Side-chain swaps in an antibody Fv modelled against a plasmid stabilization system protein

The starting design was an antibody Fv that lay across a plasmid stabilization system protein from candidate phyla bacteria, with VH at the target's first strand and the start of the following helix, and VL farther along the helical surface. Every structure and effect on binding described here was predicted computationally, and none was measured.

Target: MELRFRESAVVDVRTFVTSYIEGFFELYSDTGIWSEDAILQNVFSNGEKLFRDLYDAIEMQLSGSRVLGRKKLDRGWYECRFRSGTRLIIVYYSEDKKARIRWIESMHIERKPIIF

Starting design: VH: QVQLVQSGAEVKKPGASVKVSCKASGYTFTDHYIHWVRQAPGQGLEWMGTIDPESGDTNYAQKFQGRVSMTRDTSTSTVYMELSSLRYEDTAVYYCARPNFDESSGKIEGFGFSLAYWGQGTLVTVSS VL: QSVLTQPASVSGSPGQSITISCTGTSSRKILILFVSWYQQHPGKAPKLMIYENSKRPSGVSSRFSGSKSGNTASLTISGLQAEDEADYYCFSALTRNLLVFGGGTKLTVL

Here is the predicted structure of the unmutated complex.
């Protein structure tokens, strides 16, 4: 099966990552310890890595011929729950069996609390 | 092959509404968001909002919240942008636009805001 | 005024390189992770030149390149030509409801 992302799923990932980098920028800025330049380099590097890691984790989990542990939902959708590191990811997908495409429709990505 | 064809120019009075159409062809209409962008004479580009043609869900720029309504008709592969309570400063060219898509990876290129395909623009003039 | 800051104008001579910047406002939490760039000739719709900070769409000249360092994205045009004279806009998504163009930069080829 070919894996494809609906635009809604891409927006879900983008929204999560931009919120993530904003949260860390605020945290680092509130310390008063780091220069703005050092903060920016760190949060953007981590944001780009997080974005790549999320896509890679989803592709690893859902690109096979079968998705282990999937739960069938109403209206022909499926739910797949897994962890990437310690972060829970819930992916909602559909399958177009005629085209042999698995469509990633939306997702929820666990927002980890910032602990001091 | 992807085409976005917009309705023609309109002249409106202050306080009226305008509804601009954008007919999509050359791709599966419900697969991609449509963005609306406007440009007042001599000014820069201004993002107005998006519509998901599959669900009808919308996201509007705060500036237009309460005055803009974006809808679609999947049977004609057409999206609509309606702007109400028109003011002189709403005089602009209004564009619809669609993001890239990377067929080889199955991902939306540019993360949903890499606007590769544009309509020809619709001039809306607000005058008394 | 846009929260993405571009110079109002830049100029260069044929054959030279020029760079147009696009900077988010860190103090207002305007952080640009990914940027796209658009070229617009008078009376025409914008044309996508760069996406994901540095990628070129098919059919865009390799004279156009993009980069990003910190909260500043850059569009560089090498081997400047008369037809490069246009307005240039950066664009980024900040939240689901806040996608923003920069204020635009007029490029003049002298």
């Amino acid at each position: 099966m070919e894996l494809r992302f609906r635009e809604s799923a891409v927006v879900d990932v983008r929204t999560f990552v931009t919120s993530y980098i904003e949260g860390f920028f605020e945290l680092y800025s509130d310390t008063g310890i780091w220069s703005e330049d050092a903060i920016l380099q760190n949060v953007f590097s981590n944001g780009e890595k997080l974005f790549r890691d999320l896509y890679d984790a989803i592709e690893m989990q859902l690109s096979g011929s079968r998705v282990l542990g999937r739960k069938k939902l109403d209206r022909g959708w499926y739910e797949c729950r897994f962890r990437s590191g310690t972060r829970l990811i819930i992916v909602y997908y559909s399958e177009d069996k005629k085209a042999r495409i698995r469509w990633i429709e939306s997702m929820h990505i666990e927002r980890k609390p910032i602990i001091f | 092959q992807v085409q976005l064809v917009q309705s023609g120019a309109e002249v409106k009075k202050p306080g009226a509404s305008v509804k601009v159409s954008c007919k999509a062809s050359g791709y599966t209409f419900t697969d991609h968001y449509i963005h609306w962008v406007r440009q007042a004479p001599g000014q820069g580009l201004e993002w107005m909002g998006t519509i998901d043609p599959e669900s009808g869900d919308t996201n509007y720029a705060q500036k237009f919240q309460g005055r803009v309504s974006m809808t679609r008709d999947t049977s004609t592969s057409t999206v609509y942008m309606e702007l109400s309570s028109l003011r002189y400063e709403d005089t602009a060219v209004y564009y619809c636009a669609r993001p890239n898509f990377d067929e080889s990876s199955g991902k939306i290129e540019g993360f949903g805001f890499s606007l590769a395909y544009w309509g020809q623009g619709t001039l809306v003039t607000v005058s008394s | 005024q846009s929260v993405l800051t571009q110079p109002a104008s830049v100029s260069g001579s044929p054959g030279q390189s020029i760079t147009i910047s696009c900077t988010g406002t860190s103090s207002r939490k305007i952080l640009i992770l990914f940027v796209s760039w658009y070229q617009q000739h008078p009376g025409k719709a914008p044309k996508l030149m760069i996406y994901e900070n540095s990628k070129r769409p098919s059919g865009v000249s390799s004279r156009f390149s993009g980069s990003k360092s910190g909260n500043t994205a850059s569009l560089t045009i090498s081997g400047l030509q008369a037809e490069d004279e246009a307005d240039y806009y950066c664009f980024s998504a900040l939240t689901r409801n806040l996608l923003v163009f920069g204020g635009g930069t007029k490029l003049t080829v002298l």

Numbering is sequential along each chain, and residues without a VH or VL label are the target's. VH Asp31, VH Glu103 and VH Lys107 formed salt bridges with target Arg6, Arg4 and Glu59, respectively, while VH Phe111 and VH Phe113 met Phe51 and Arg14. VL Leu31 and VL Leu33 covered a hydrophobic patch around Ile21, and VL Lys29 paired with Glu26.

The first variant was VH His32→Tyr, at a CDR-H1 residue that only grazed target Glu7. The calculation strongly disfavored it, and the Fv could no longer be placed reliably. So slight a contact does not explain this, though the larger ring may have disturbed the loop.

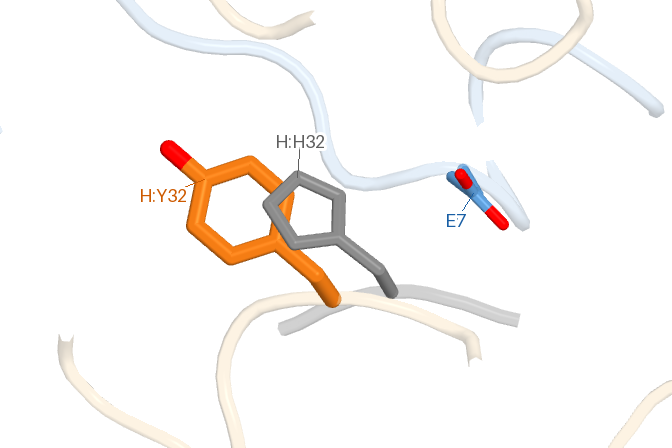
VH His32→Tyr beside target Glu7, with the old side chain gray, the new one orange and the target blue. In every panel, a dashed line is a polar contact in that particular model; the discussion ignores those that don't recur across predictions.

VH Gly106→Trp/VL Leu31→Ala changed a glycine whose backbone hydrogen-bonded to target Phe5 and a leucine nestled among Ile21, Glu22, Phe25 and Phe44. The pair was heavily disfavored against the start. No dependable pose emerged, and either added bulk or lost hydrophobic contact could have been responsible.

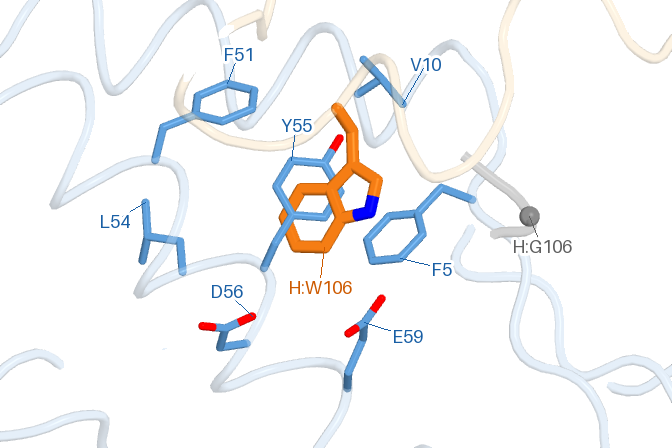
VH Gly106→Trp laid onto the earlier pose, near target Phe5, Phe51, Tyr55 and Glu59.

VH Glu103→Ser removed the CDR-H3 salt bridge to target Arg4. The calculation favored this variant, which became the current lead. Serine lay against Arg4 and made a backbone hydrogen bond with it, while VH Phe101 gained contact with Phe5 and Val10. The smaller residue probably let the loop settle closer to the strand.

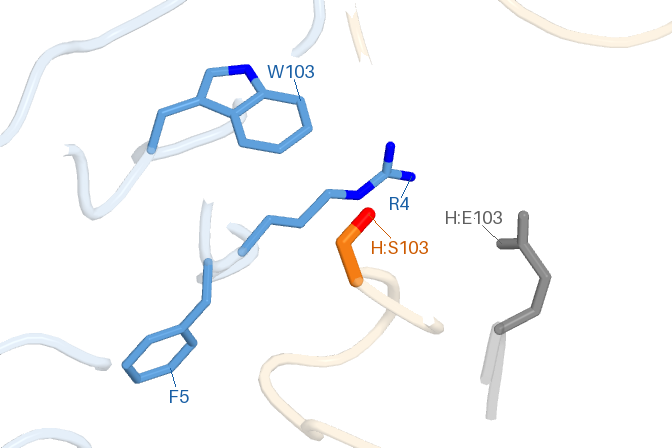
VH Glu103→Ser with target Arg4, Phe5 and Trp103, the old binder overlaid on the new pose.

In VH Gly106→Phe/VL Arg96→Tyr, the glycine had been skimming target Tyr55 and Glu59, while the arginine had rested on Val11 and paired with Asp12. The combination was disfavored. Phenylalanine reached in among Phe5, Val10, Phe51, Tyr55 and Ile58, tyrosine only brushed Thr15, and the Fv shifted. The new packing apparently did not offset the rearrangement, though neither swap could be blamed alone.

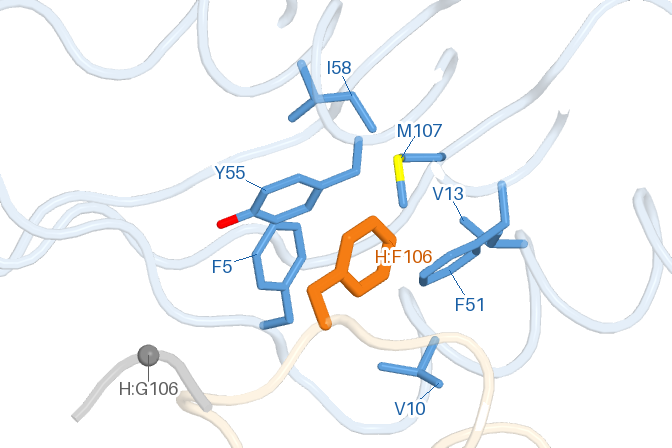
VH Gly106→Phe among target Phe5, Val10, Phe51, Tyr55 and Ile58, the old binder overlaid on the new pose.

VH Asp31→Ile/VH Tyr33→Arg replaced an aspartate that paired with target Arg6 and touched Trp103, and a tyrosine lying against Glu7. This variant was strongly disfavored and had no reliable placement. Removing an acid and adding a base near Arg6 may have created repulsion.

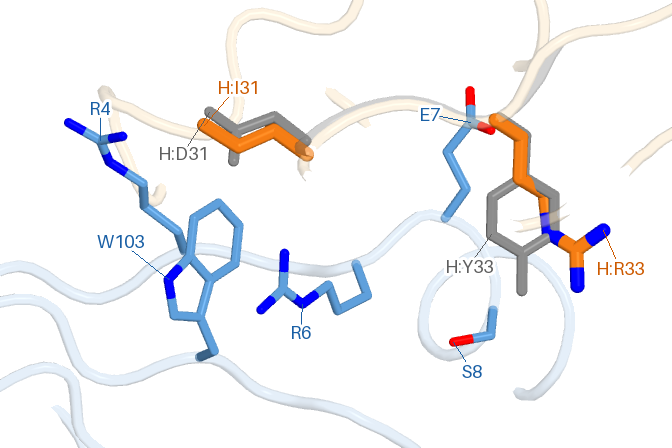
VH Asp31→Ile/VH Tyr33→Arg near target Arg6, Glu7 and Trp103.

VH Gly106→Glu put an acid where glycine had lightly touched target Tyr55 and Glu59. The calculation was indifferent, so the current lead stayed. Glutamate only grazed Glu59, perhaps too loosely for the like charges to matter.

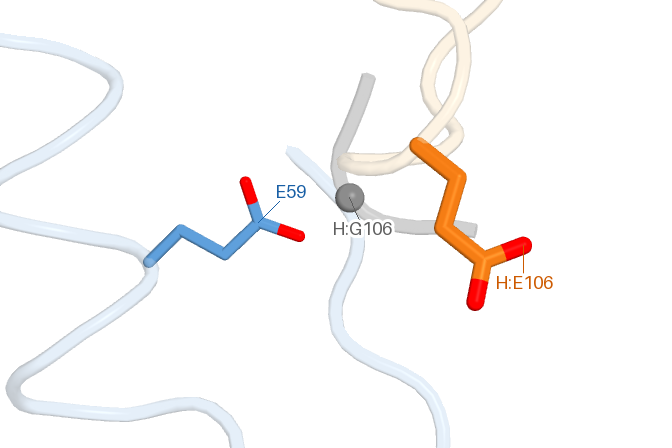
VH Gly106→Glu beside target Glu59, the old binder overlaid on the new pose.

VH Ile108→Trp enlarged a side chain resting on target Phe5 and Tyr55. It was neither favored nor disfavored. The indole kept those partners and added Val10, Val13, Phe51 and Ile58, while VH His35 lost a hydrogen bond to Glu7. Isoleucine may already have supplied enough hydrophobic cover.

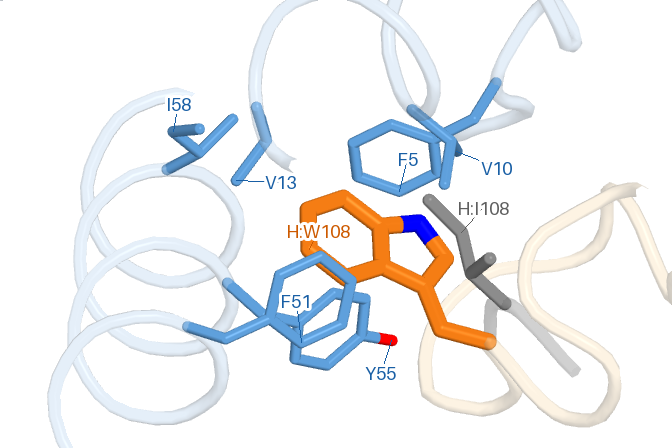
VH Ile108→Trp among target Phe5, Val10, Val13, Phe51, Tyr55 and Ile58.

Next came VH Gly106→Trp alone, again at the fringe of target Tyr55 and Glu59. It came out level with the current lead, its ring lying against Leu3 and Glu59. That tolerance cast suspicion on VL Leu31→Ala in the earlier pair, although that pair had been made on the starting design.

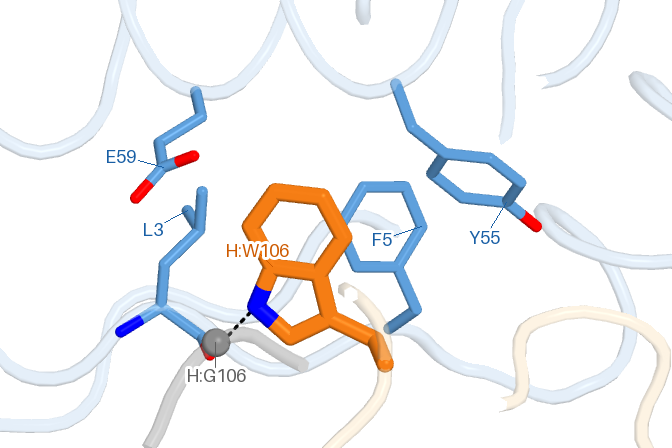
VH Gly106→Trp with target Leu3, Phe5, Tyr55 and Glu59, the old binder overlaid on the new pose.

VH Tyr33→His exchanged the ring lying against target Glu7 for a smaller one. The calculation showed no preference. Histidine kept the contact and hydrogen-bonded to Glu7, apparently an adequate substitute.

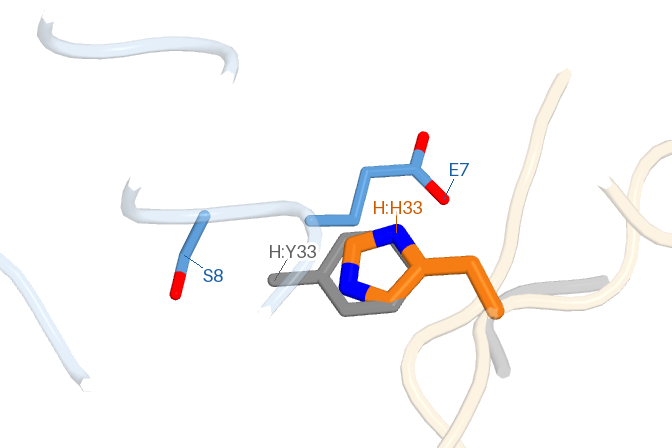
VH Tyr33→His beside target Glu7 and Ser8.

VH Tyr33→Ile put a branched side chain at the same Glu7 contact, and was disfavored. Isoleucine still touched Glu7 and made a backbone hydrogen bond to it, but VH His35 lost its own bond there. Neutral variants had lost that bond too, so a preference for a flat ring seemed the likelier explanation.

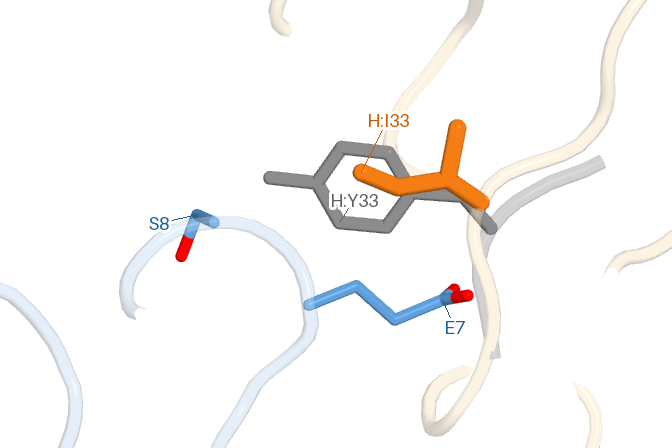
VH Tyr33→Ile beside target Glu7 and Ser8.

VH Glu54→Tyr replaced a CDR-H2 acid that paired with target Arg6 but also sat close to Glu105. Favored by the calculation, it joined VH Ser103 in the current lead. Tyrosine lay along Arg6 and hydrogen-bonded to it, while VH Ser103 gained a backbone bond to Phe5 and VH Ser105 a bond to Glu59. The neutral ring probably engaged the arginine without repelling the nearby glutamate.

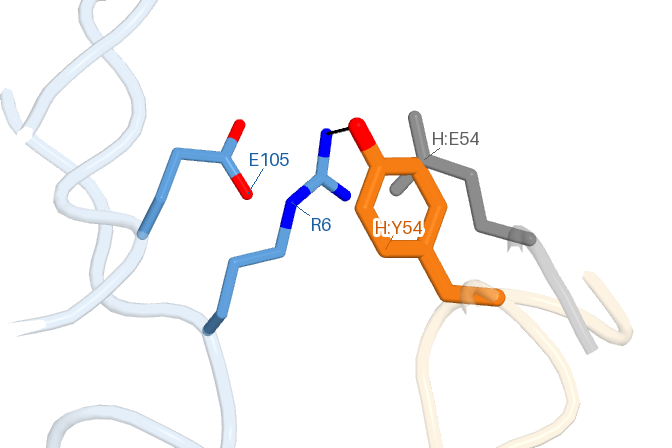
VH Glu54→Tyr with target Arg6 and Glu105.

VL Leu31→Asn introduced an amide where leucine had nestled among target Ile21, Glu22, Phe25 and Phe44. It was disfavored by a wide margin. Asparagine retained Ile21 and Phe44 but lost Glu22 and Phe25. Despite its similar size, it was probably a poor match for this greasy patch, where an amide would shed water with little in return.

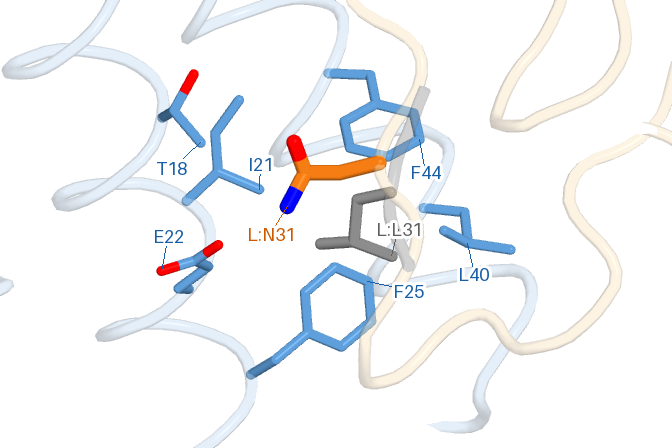
VL Leu31→Asn among target Ile21, Glu22, Phe25 and Phe44.

VH Tyr33→Phe/VH Ser104→Arg changed a tyrosine that by then touched target Glu7 and Val11, and a serine that skimmed Glu2, Leu3 and Arg4. The calculation favored the pair, and both swaps entered the current lead. Phenylalanine kept the tyrosine's contacts and added Ser8, while arginine stayed peripheral. Elsewhere, VH Tyr54 gained a hydrogen bond to Glu105. A snugger ring fit was plausible, but neither swap was tested alone.

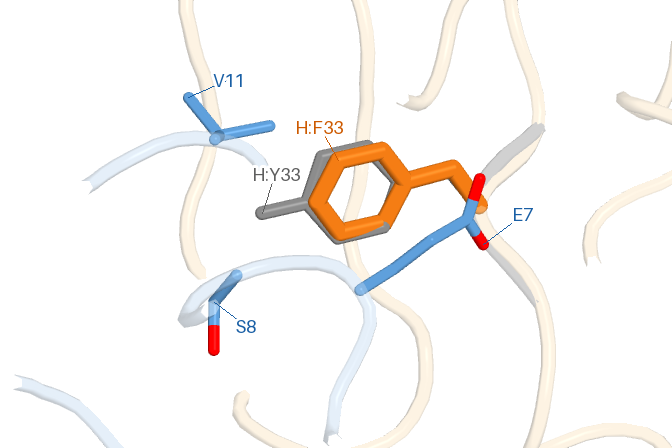
VH Tyr33→Phe with target Glu7, Ser8 and Val11.

VH Gly110→Arg/VL Arg96→Lys altered a glycine with no lasting target contact and the arginine that engaged Val11 and Asp12. The outcome was essentially unchanged. The new arginine met Phe51 and Tyr55 and paired with Glu59, while lysine lost the Asp12 salt bridge. The effects may have cancelled, or both may have been small.

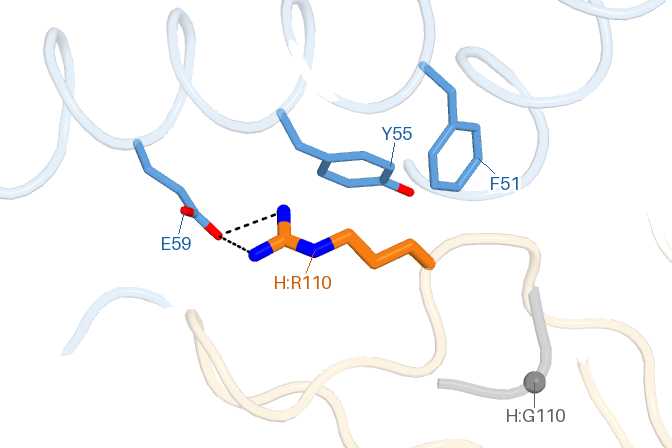
VH Gly110→Arg with target Phe51, Tyr55 and Glu59, the old binder overlaid on the new pose.

VH Gly110→Arg/VH Phe111→Gly combined the same glycine swap with removal of a ring resting on target Arg14 and Phe51. The calculation leaned neither way. Arginine contacted Phe5 and Val10 and again paired with Glu59, while the new glycine had no stable partner. VL Leu33 picked up Phe51, possibly compensating.

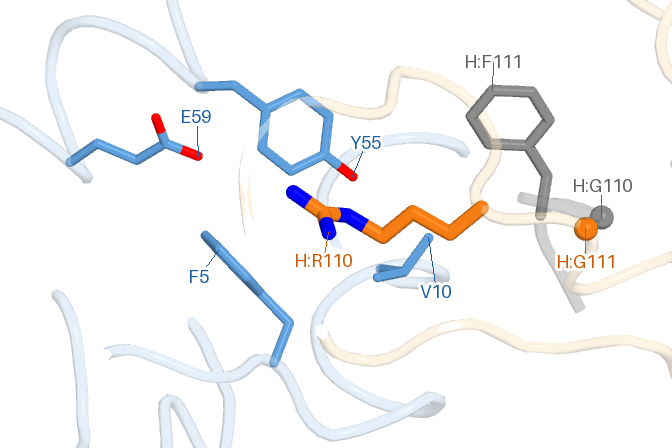
VH Gly110→Arg/VH Phe111→Gly with target Phe5, Val10, Tyr55 and Glu59, the old binder overlaid on the new pose.

VH Phe111→Gly alone took the ring away from target Arg14 and Phe51. It fared about as well as the current lead, with glycine making a backbone hydrogen bond to Arg14. The ring thus appeared dispensable even without the added arginine.

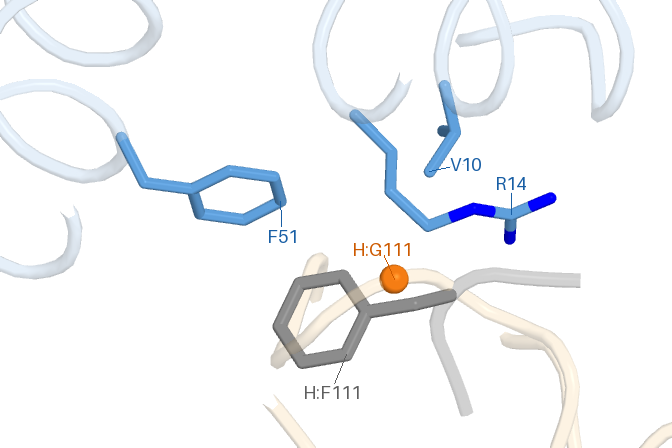
VH Phe111→Gly near target Val10, Arg14 and Phe51.

VL Arg96→Lys alone shortened the basic residue that touched target Val11 and paired with Asp12. It was neither favored nor disfavored. Lysine merely brushed Val11, Arg14 and Thr15, suggesting that the salt bridge had contributed little.

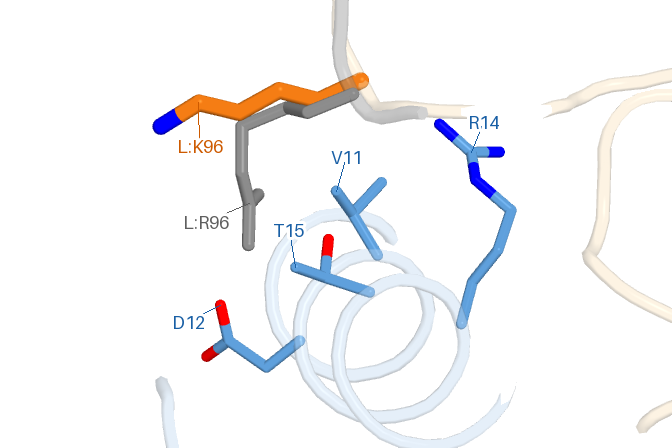
VL Arg96→Lys near target Val11, Asp12, Arg14 and Thr15.

The best design overall carried VH Tyr33→Phe/VH Glu54→Tyr/VH Glu103→Ser/VH Ser104→Arg, with VL unchanged. The calculation strongly favored it over the start and predicted its interface with confidence.

Final design: VH: QVQLVQSGAEVKKPGASVKVSCKASGYTFTDHFIHWVRQAPGQGLEWMGTIDPYSGDTNYAQKFQGRVSMTRDTSTSTVYMELSSLRYEDTAVYYCARPNFDSRSGKIEGFGFSLAYWGQGTLVTVSS VL: QSVLTQPASVSGSPGQSITISCTGTSSRKILILFVSWYQQHPGKAPKLMIYENSKRPSGVSSRFSGSKSGNTASLTISGLQAEDEADYYCFSALTRNLLVFGGGTKLTVL

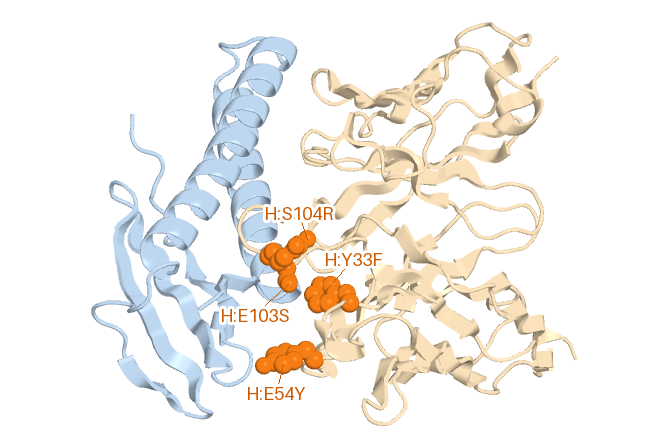
The final complex, with the target pale blue, the binder pale orange and the changed side chains as orange spheres.

Against this target, the predictions favored a hydrophobic side chain at VL 31 on the patch formed by Ile21, Phe25 and Phe44, a flat ring at VH 33 against Glu7, and a neutral, hydrogen-bonding ring at VH 54 spanning Arg6 and Glu105. They also favored a small residue at VH 103, with the CDR-H3 backbone bonding to the target's first strand, and VH Phe101 and VH Ile108 covering Phe5 and Val10. Extra bulk at VH 106 or VH 108 brought no predicted gain, and neither the VH Phe111 ring nor the VL Arg96 salt bridge appeared essential. The swaps to avoid were asparagine at VL 31, tyrosine at VH 32 and isoleucine at VH 33, along with the pairs VH Asp31→Ile/VH Tyr33→Arg, VH Gly106→Trp/VL Leu31→Ala and VH Gly106→Phe/VL Arg96→Tyr.